The target is the flagellar hook-basal body complex protein FliE from Sulfurihydrogenibium.

Target sequence: MKVEGLNTLPLKIDQETQINSQEKQSFADILKNFIQDVNNDLLTAKQVGQDLAVGKVENIQEAMYLIEKADISFKLLTEIRNKALEAYQEIMRMQV

Starting minibinder sequence: SPADESFARAVKAVASLIDLLKRAAGGRSPEFTRTLDDIRRALDDAEASDDRRVKKDAKRAALRFVRTTLREIDEDFGDDDDD

Co-folded model of the target and the binder:
Amino acid sequence: MKVEGLNTLPLKIDQETQINSQEKQSFADILKNFIQDVNNDLLTAKQVGQDLAVGKVENIQEAMYLIEKADISFKLLTEIRNKALEAYQEIMRMQV
Amino acid sequence: SPADESFARAVKAVASLIDLLKRAAGGRSPEFTRTLDDIRRALDDAEASDDRRVKKDAKRAALRFVRTTLREIDEDFGDDDDD
């Protein structure tokens, strides 16, 4: 193992991703986890797309599925953001 | 009344957001789905209520829900302090 490469360790021992195990999940935490799943789908599709471009894909149907899944997830997240903005405006108009 | 109409429009808009979030979750988190259902139920109850305090609490909760949703999306998809 080359010693100067050690500072690029994928073995970060950051435990913060697991600290929520001892507390009730808040809505924000649940939502953040869902959005992170969408982001992971996008990263997977990016990698698969790169592999397709260089002919490294063995199962083309699975690759196309992953790319389409990411596209659908991103469009849905965009739609959620737009609807959230609309809902915000309607709440601000709400009279009580 | 104008107040009832404005409340109903807001409830409808939040419900549409909840439906999208449930669709996006795709059954991956029952806890998330339950939280969304609880928010929807609270809004429906507040719409049916004549109690001003119940409606004000529902407005506050709805605002918190929508702001949280926007914050989480923007944090994960935008590092924008763009001006």
């Amino acid at each position: 193992m080359k010693v100067e490469g050690l500072n690029t360790l994928p073995l970060k021992i950051d435990q913060e991703t697991q600290i929520n195990s001892q507390e009730k999940q808040s809505f924000a935490d649940i939502l953040k986890n869902f959005i992170q799943d969408v982001n992971n789908d996008l990263l997977t599709a990016k990698q698969v797309g790169q592999d397709l471009a260089v002919g490294k894909v063995e199962n083309i149907q699975e690759a196309m599925y992953l790319i389409e899944k990411a596209d659908i997830s991103f469009k849905l997240l965009t739609e959620i953001r737009n609807k959230a903005l609309e809902a915000y405006q309607e709440i601000m108009r709400m009279q009580v | 009344s104008p107040a009832d109409e404005s409340f109903a429009r807001a409830v409808k808009a939040v419900a549409s957001l909840i439906d999208l979030l449930k669709r996006a979750a795709g059954g991956r988190s029952p806890e998330f789905t339950r939280t969304l259902d609880d928010i929807r139920r609270a809004l429906d109850d507040a719409e049916a209520s004549d109690d001003r305090r119940v409606k004000k609490d529902a407005k506050r909760a709805a605002l918190r829900f929508v702001r949280t949703t926007l914050r989480e999306i923007d944090e994960d998809f935008g590092d924008d302090d763009d001006d």

All structures and outcomes described here are computed predictions, and none comes from an experiment.

The first design applies R28V/F32L to the starting binder, which serves as the template. R28, in helix 1, forms a salt bridge with target D37, and F32, in helix 2, lies against target F27, I30 and L31. Predicted binding is essentially unchanged, so the template stays. V28 has no lasting partner, while L32 keeps the phenylalanine's contacts and adds target F34. Either the salt bridge contributes little or the leucine offsets its loss.

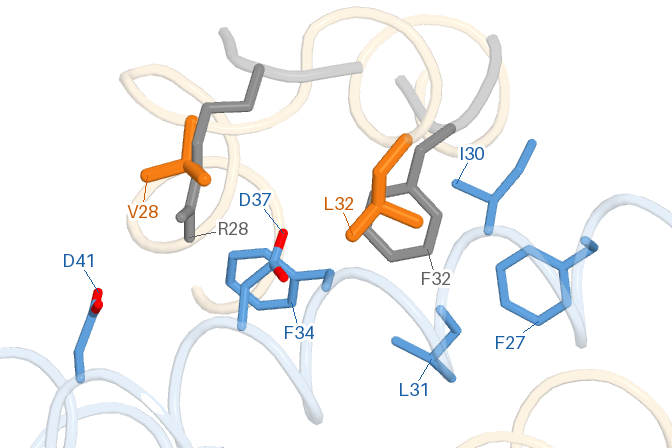
R28V/F32L beside target F27, I30, L31, F34 and D37, with old side chains in gray, new ones in orange and target residues in blue. In every panel, a dashed line is a polar contact in that particular model; the description keeps to bonds found in a majority of the models.

Design 2 introduces R67L/D79M. R67, in helix 3, rests on target Y88, and D79, in the tail after that helix, has no regular target contact. Predicted binding is stronger, and this design becomes the template. L67 stays on Y88, M79 reaches target L42 and L43, and the backbone of binder G78 gains a hydrogen bond to target N39. The salt bridge from binder D74 to target R81 disappears. Both edits put a nonpolar side chain in place of a charge beside hydrophobic surface, a plausible source of the gain, though their shares cannot be separated.

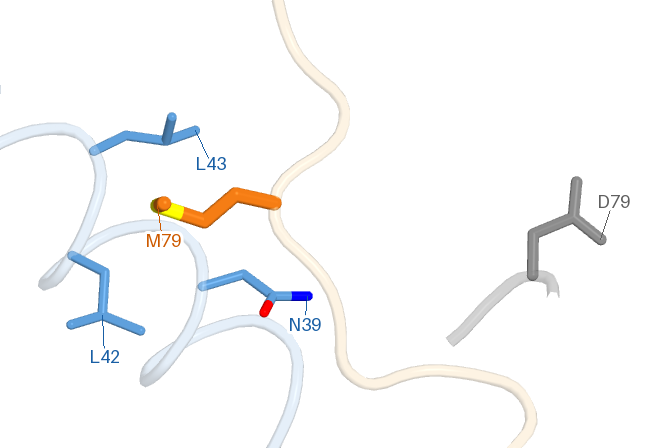
D79M near target N39, L42 and L43, with the old binder laid onto the new pose.

Design 3 makes the edits L17F/E72D/F77V. L17, in helix 1, meets target I80, K83 and A84, while E72, in helix 3, meets A28 and L31. F77, in the tail, sits among target I35, L42, F74 and L77. The result is weaker predicted binding, and the edits are dropped. F17 keeps the same neighbors, but D72 retains only L31, and V77 merely grazes I35, N39 and L77. The tail also loses its backbone bond to target N39 and the contact between M79 and target L42. Valine may be too small to anchor the tail, although the other edits could contribute.

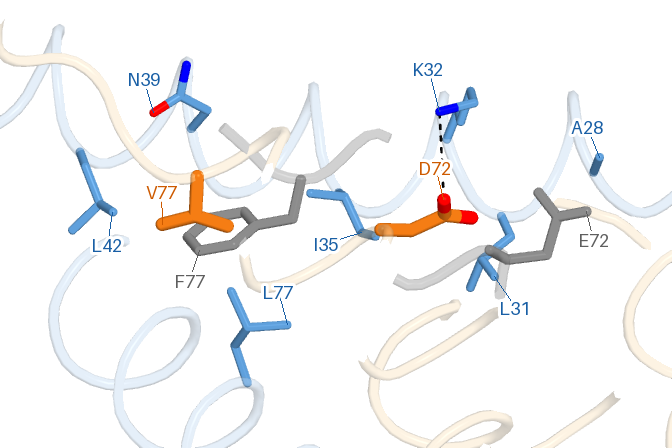
F77V/E72D with target A28, L31, I35, N39, L42 and L77.

In design 4, the edits are S6N/R64E/E75D. S6, early in helix 1, hydrogen-bonds to the backbone of target Q95, whereas R64 and E75, in helix 3, have no stable partners on the target. Predicted binding holds steady, and the template is kept. N6 bonds to the backbone of target R93 instead, and E64 and D75 remain unengaged. One backbone bond seems to substitute for another, and the return of the salt bridge between binder D74 and target R81 brings no evident benefit.

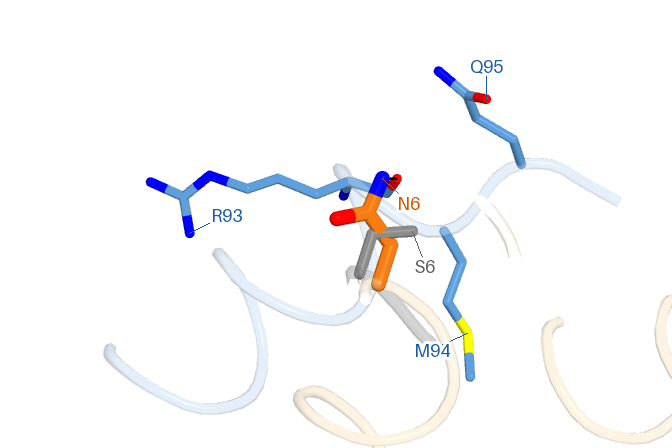
S6N alongside target R93, M94 and Q95.

Design 5 carries F32V alone, at a helix 2 position that touches target F27 and I30 in the template. Predicted binding becomes stronger, and the edit joins the template. V32 touches only I30, but binder L36 now meets target F27 and binder R23 meets target L76. The smaller side chain may let neighboring parts of the binder settle against the target, a benefit that its own contacts would not suggest.

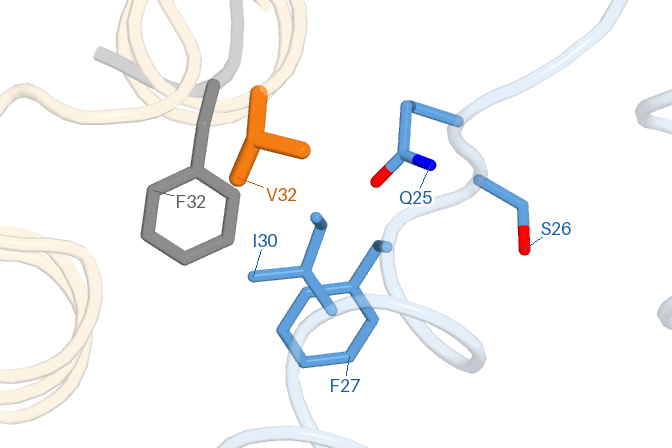
F32V next to target Q25, S26, F27 and I30.

Design 6 makes the edit L20V in helix 1, where the leucine lies against target E79, I80 and K83. There is no appreciable change in predicted binding, and L20 is retained. V20 reaches the same residues, and binder A24 replaces R23 against target L76. This site apparently accommodates either aliphatic side chain.

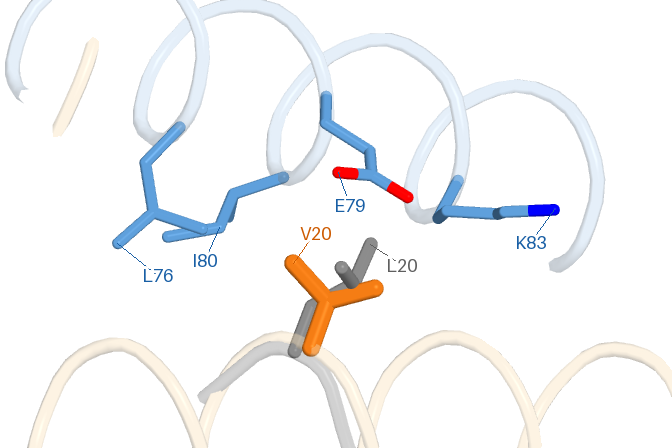
L20V facing target L76, E79, I80 and K83.

Design 7 combines K59T/T69M in helix 3. K59 lies along target I91 and M94 and hydrogen-bonds to the M94 backbone, while T69 touches target L31. Predicted binding is much weaker, so neither edit is kept. T59 retains only its contact with M94, without the hydrogen bond, and M69 still touches L31. Binder V14 and K55 also lose target I91 and V96, respectively. Threonine probably lacks the reach of lysine, whose long chain offers both nonpolar surface and a terminal donor, but crowding by M69 cannot be excluded.

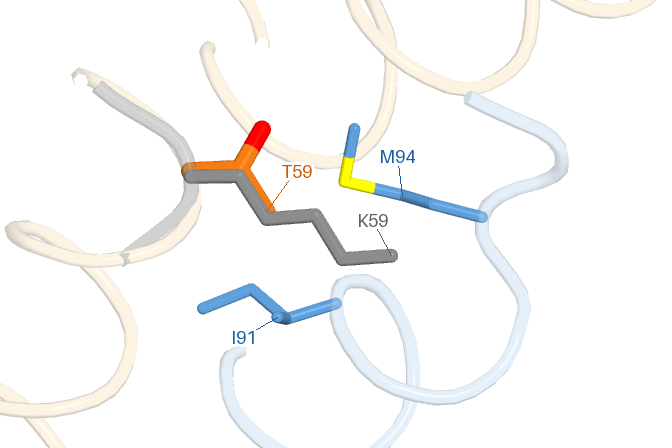
K59T near target I91 and M94, with the old binder laid onto the new pose.

Design 8 changes the helix 3 leucine resting on target Y88, through L67M. The design matches the template in predicted binding and is not adopted. M67 lies on the same ring, suggesting that either nonpolar side chain can cover it. Binder R64 comes close to the like-charged target K24, without an evident net cost.

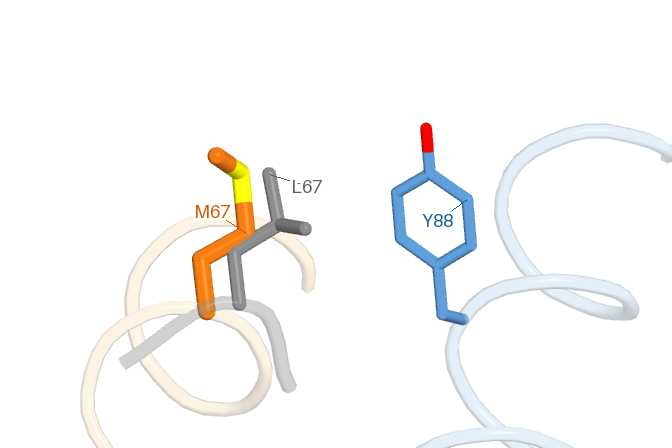
L67M against target Y88.

For design 9, the edits are F7K/S29D. F7, in helix 1, contacts target M94 and V96, and S29, in the loop before helix 2, brushes target Q25 and I30. Predicted binding stays about level, leaving the template as it is. K7 only skims M94 and Q95, and binder S6 loses its bond to the Q95 backbone, while D29 settles against I30. The aromatic contact with the target's flexible end may be dispensable, or gains elsewhere may mask its loss.

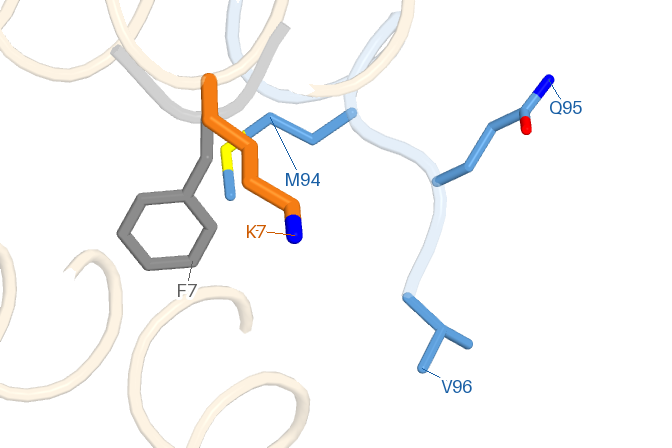
F7K beside target M94, Q95 and V96.

Design 10 introduces R71L/I73L in helix 3. R71 has no consistent target contact, and I73 nestles among target I35, L77 and R81. Here predicted binding is weaker, and the template stands. L71 remains unengaged, while L73 keeps the isoleucine's partners and adds target I80. These contacts do not explain the decline, which could reflect leucine's different branching or an exposed hydrophobic group at position 71.

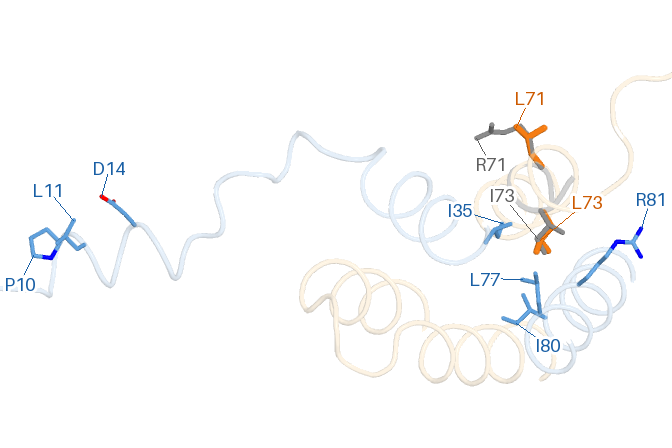
I73L/R71L, with target I35, L77, I80 and R81 among the residues drawn.

Design 11 pairs L36F/D76T. L36, in helix 2, touches target F27. D76, at the end of helix 3, lies against target K32 and I35 and makes a backbone hydrogen bond to N39. Predicted binding turns out much weaker, and both edits are discarded. F36 has no steady hold on the target, and T76 touches I35 and N39 but loses K32 and the hydrogen bond. Binder L21 and F77 also part from target F27 and F74, respectively. A bulky ring may fit poorly near F27, and threonine may disturb the helix end, so either edit could be responsible.

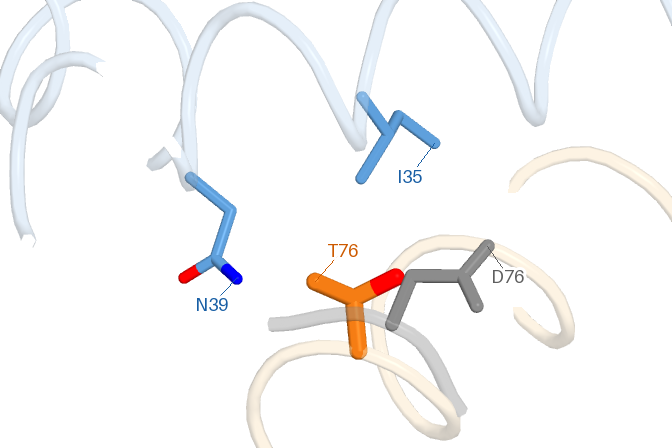
D76T near target I35 and N39, with the old binder laid onto the new pose.

Design 12 has the single edit I73G, at the helix 3 position surrounded by target I35, L77 and R81. The outcome is much weaker predicted binding, and I73 stays in the template. G73 hardly touches I35 and reaches neither of the others, and binder D76 loses target K32. Glycine probably leaves a hydrophobic cavity and makes the helix less stable. Because the edit stands alone, the loss can be assigned to this position.

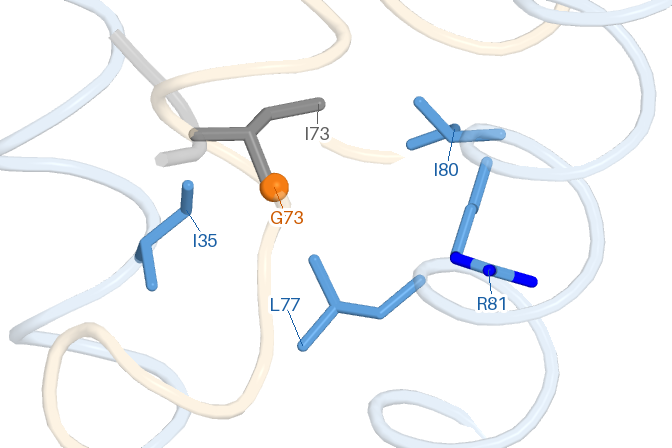
I73G opposite target I35, L77, I80 and R81.

Design 13 brings together R28M/L67I/I73P. In the template, R28 pairs with target D37, L67 covers target Y88, and I73 meets target I35, L77 and R81. Predicted binding is far weaker, and the design is set aside. M28 only brushes target I30, I67 stays on Y88, and P73 keeps just I35. Proline likely distorts the helix and underfills the site, consistent with the glycine result, although the accompanying edits may add to the loss.

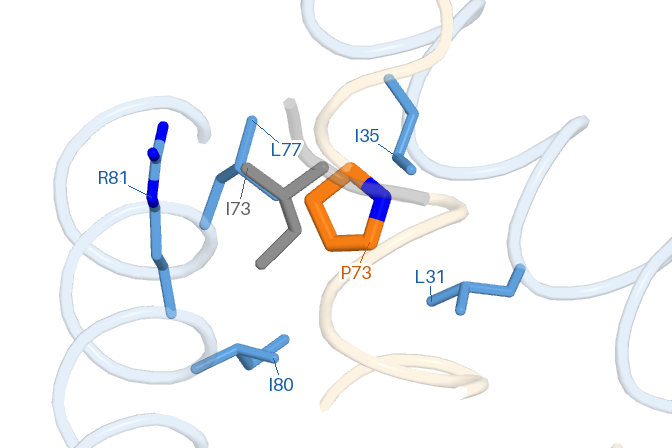
I73P with target L31, I35, L77, I80 and R81.

The edits in design 14 are R52K/D74V/D76Q, all in helix 3. R52 grazes target V96, D74 has no persistent partner, and D76 contacts target K32 and I35 while bonding to N39 through the backbone. With weaker predicted binding, this design does not replace the template. K52 and V74 engage the target no more than their predecessors, and Q76 retains only I35. As with D76T, the K32 contact and the N39 bond vanish. Aspartate's charge may suit the nearby lysine, but neither design changes D76 alone.

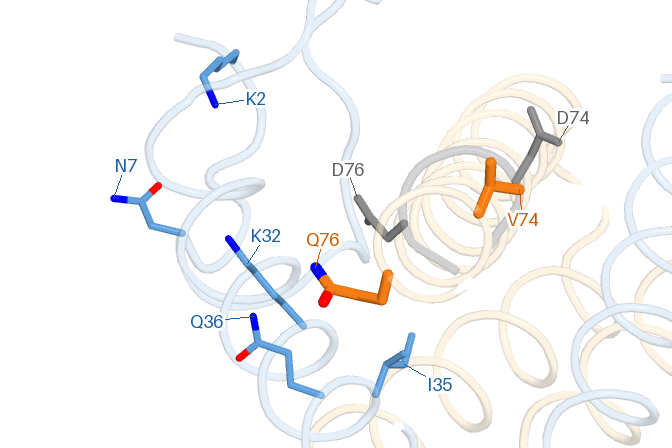
D76Q/D74V, with target K32, I35 and Q36 among the residues drawn.

Design 15 applies A3E/L36M/F65R. A3, in helix 1, touches target Q95 and shares a backbone hydrogen bond with it, while L36 in helix 2 and F65 in helix 3 both contact target F27. Predicted binding is much weaker, and none of the edits is carried forward. The binder shifts on the target, and although M36 still meets F27, E3 and R65 have no lasting contacts. Exchanging an aromatic partner of F27 for a charge is a plausible cause, but the shift and the combined edits leave this uncertain.

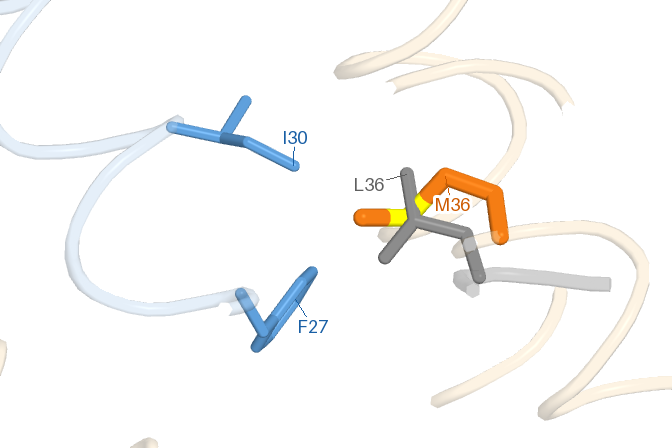
L36M beside target F27 and I30.

Design 16 introduces A25V/R28Y/D82S. In helix 1, A25 has no regular target contact and R28 forms its salt bridge with target D37. D82, in the tail, lightly touches target K46. Predicted binding is stronger, making this design the new template. V25 reaches target I30 and F34, and Y28 lies against I30, N33 and F34 while hydrogen-bonding to D37. S82 is unengaged. Valine and tyrosine plausibly cover a hydrophobic patch together, with tyrosine preserving a polar link that V28 and M28 could not make, though no edit is isolated.

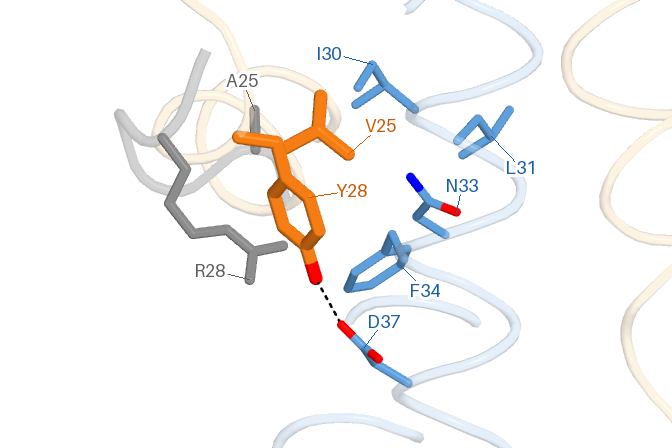
R28Y/A25V near target I30, L31, N33, F34 and D37, with the old binder laid onto the new pose.

Design 16 is the best overall and carries A25V/R28Y/F32V/R67L/D79M/D82S relative to the start. Its predicted binding is much stronger than that of the starting binder, and its interface is modelled with confidence.

Final sequence: SPADESFARAVKAVASLIDLLKRAVGGYSPEVTRTLDDIRRALDDAEASDDRRVKKDAKRAALRFVLTTLREIDEDFGMDDSD

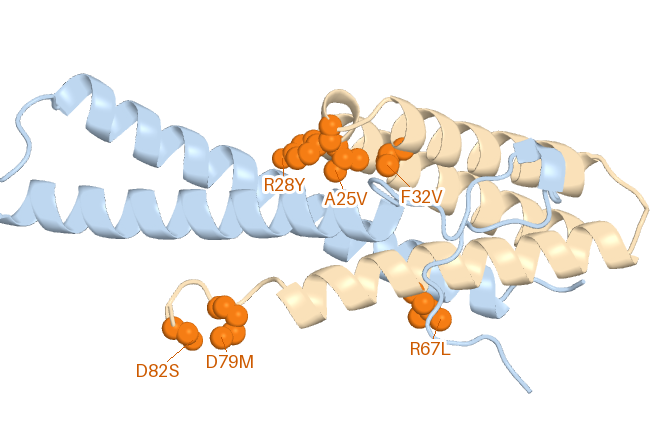
The final complex, with the target in pale blue, the binder in pale orange and side chains that differ from the start as orange spheres.

For this target, the predictions favor nonpolar side chains fitted to its hydrophobic helical surfaces. The clearest requirement is binder I73 against target I35, L77 and R81, supported by a large aromatic residue at 77 against target L42 and F74. Around target F27, I30 and F34, they favor a compact valine at binder position 32 and, on evidence from combined edits, V25, Y28, L36 and F65. Aliphatic residues at binder positions 17, 20 and 67 suit target I80, A84 and Y88. Methionine at 79 is less certain, since its contacts do not persist in the final model.

The favored polar residues are binder Y28 bonding to target D37, K59 reaching the backbone of target M94, and D76 beside target K32 and N39. The predictions argue most firmly against removing the side chain at binder position 73. More tentatively, they discourage proline there, short side chains at 59 and 77, a bulky ring at 36, a charge at 65 and replacement of D76.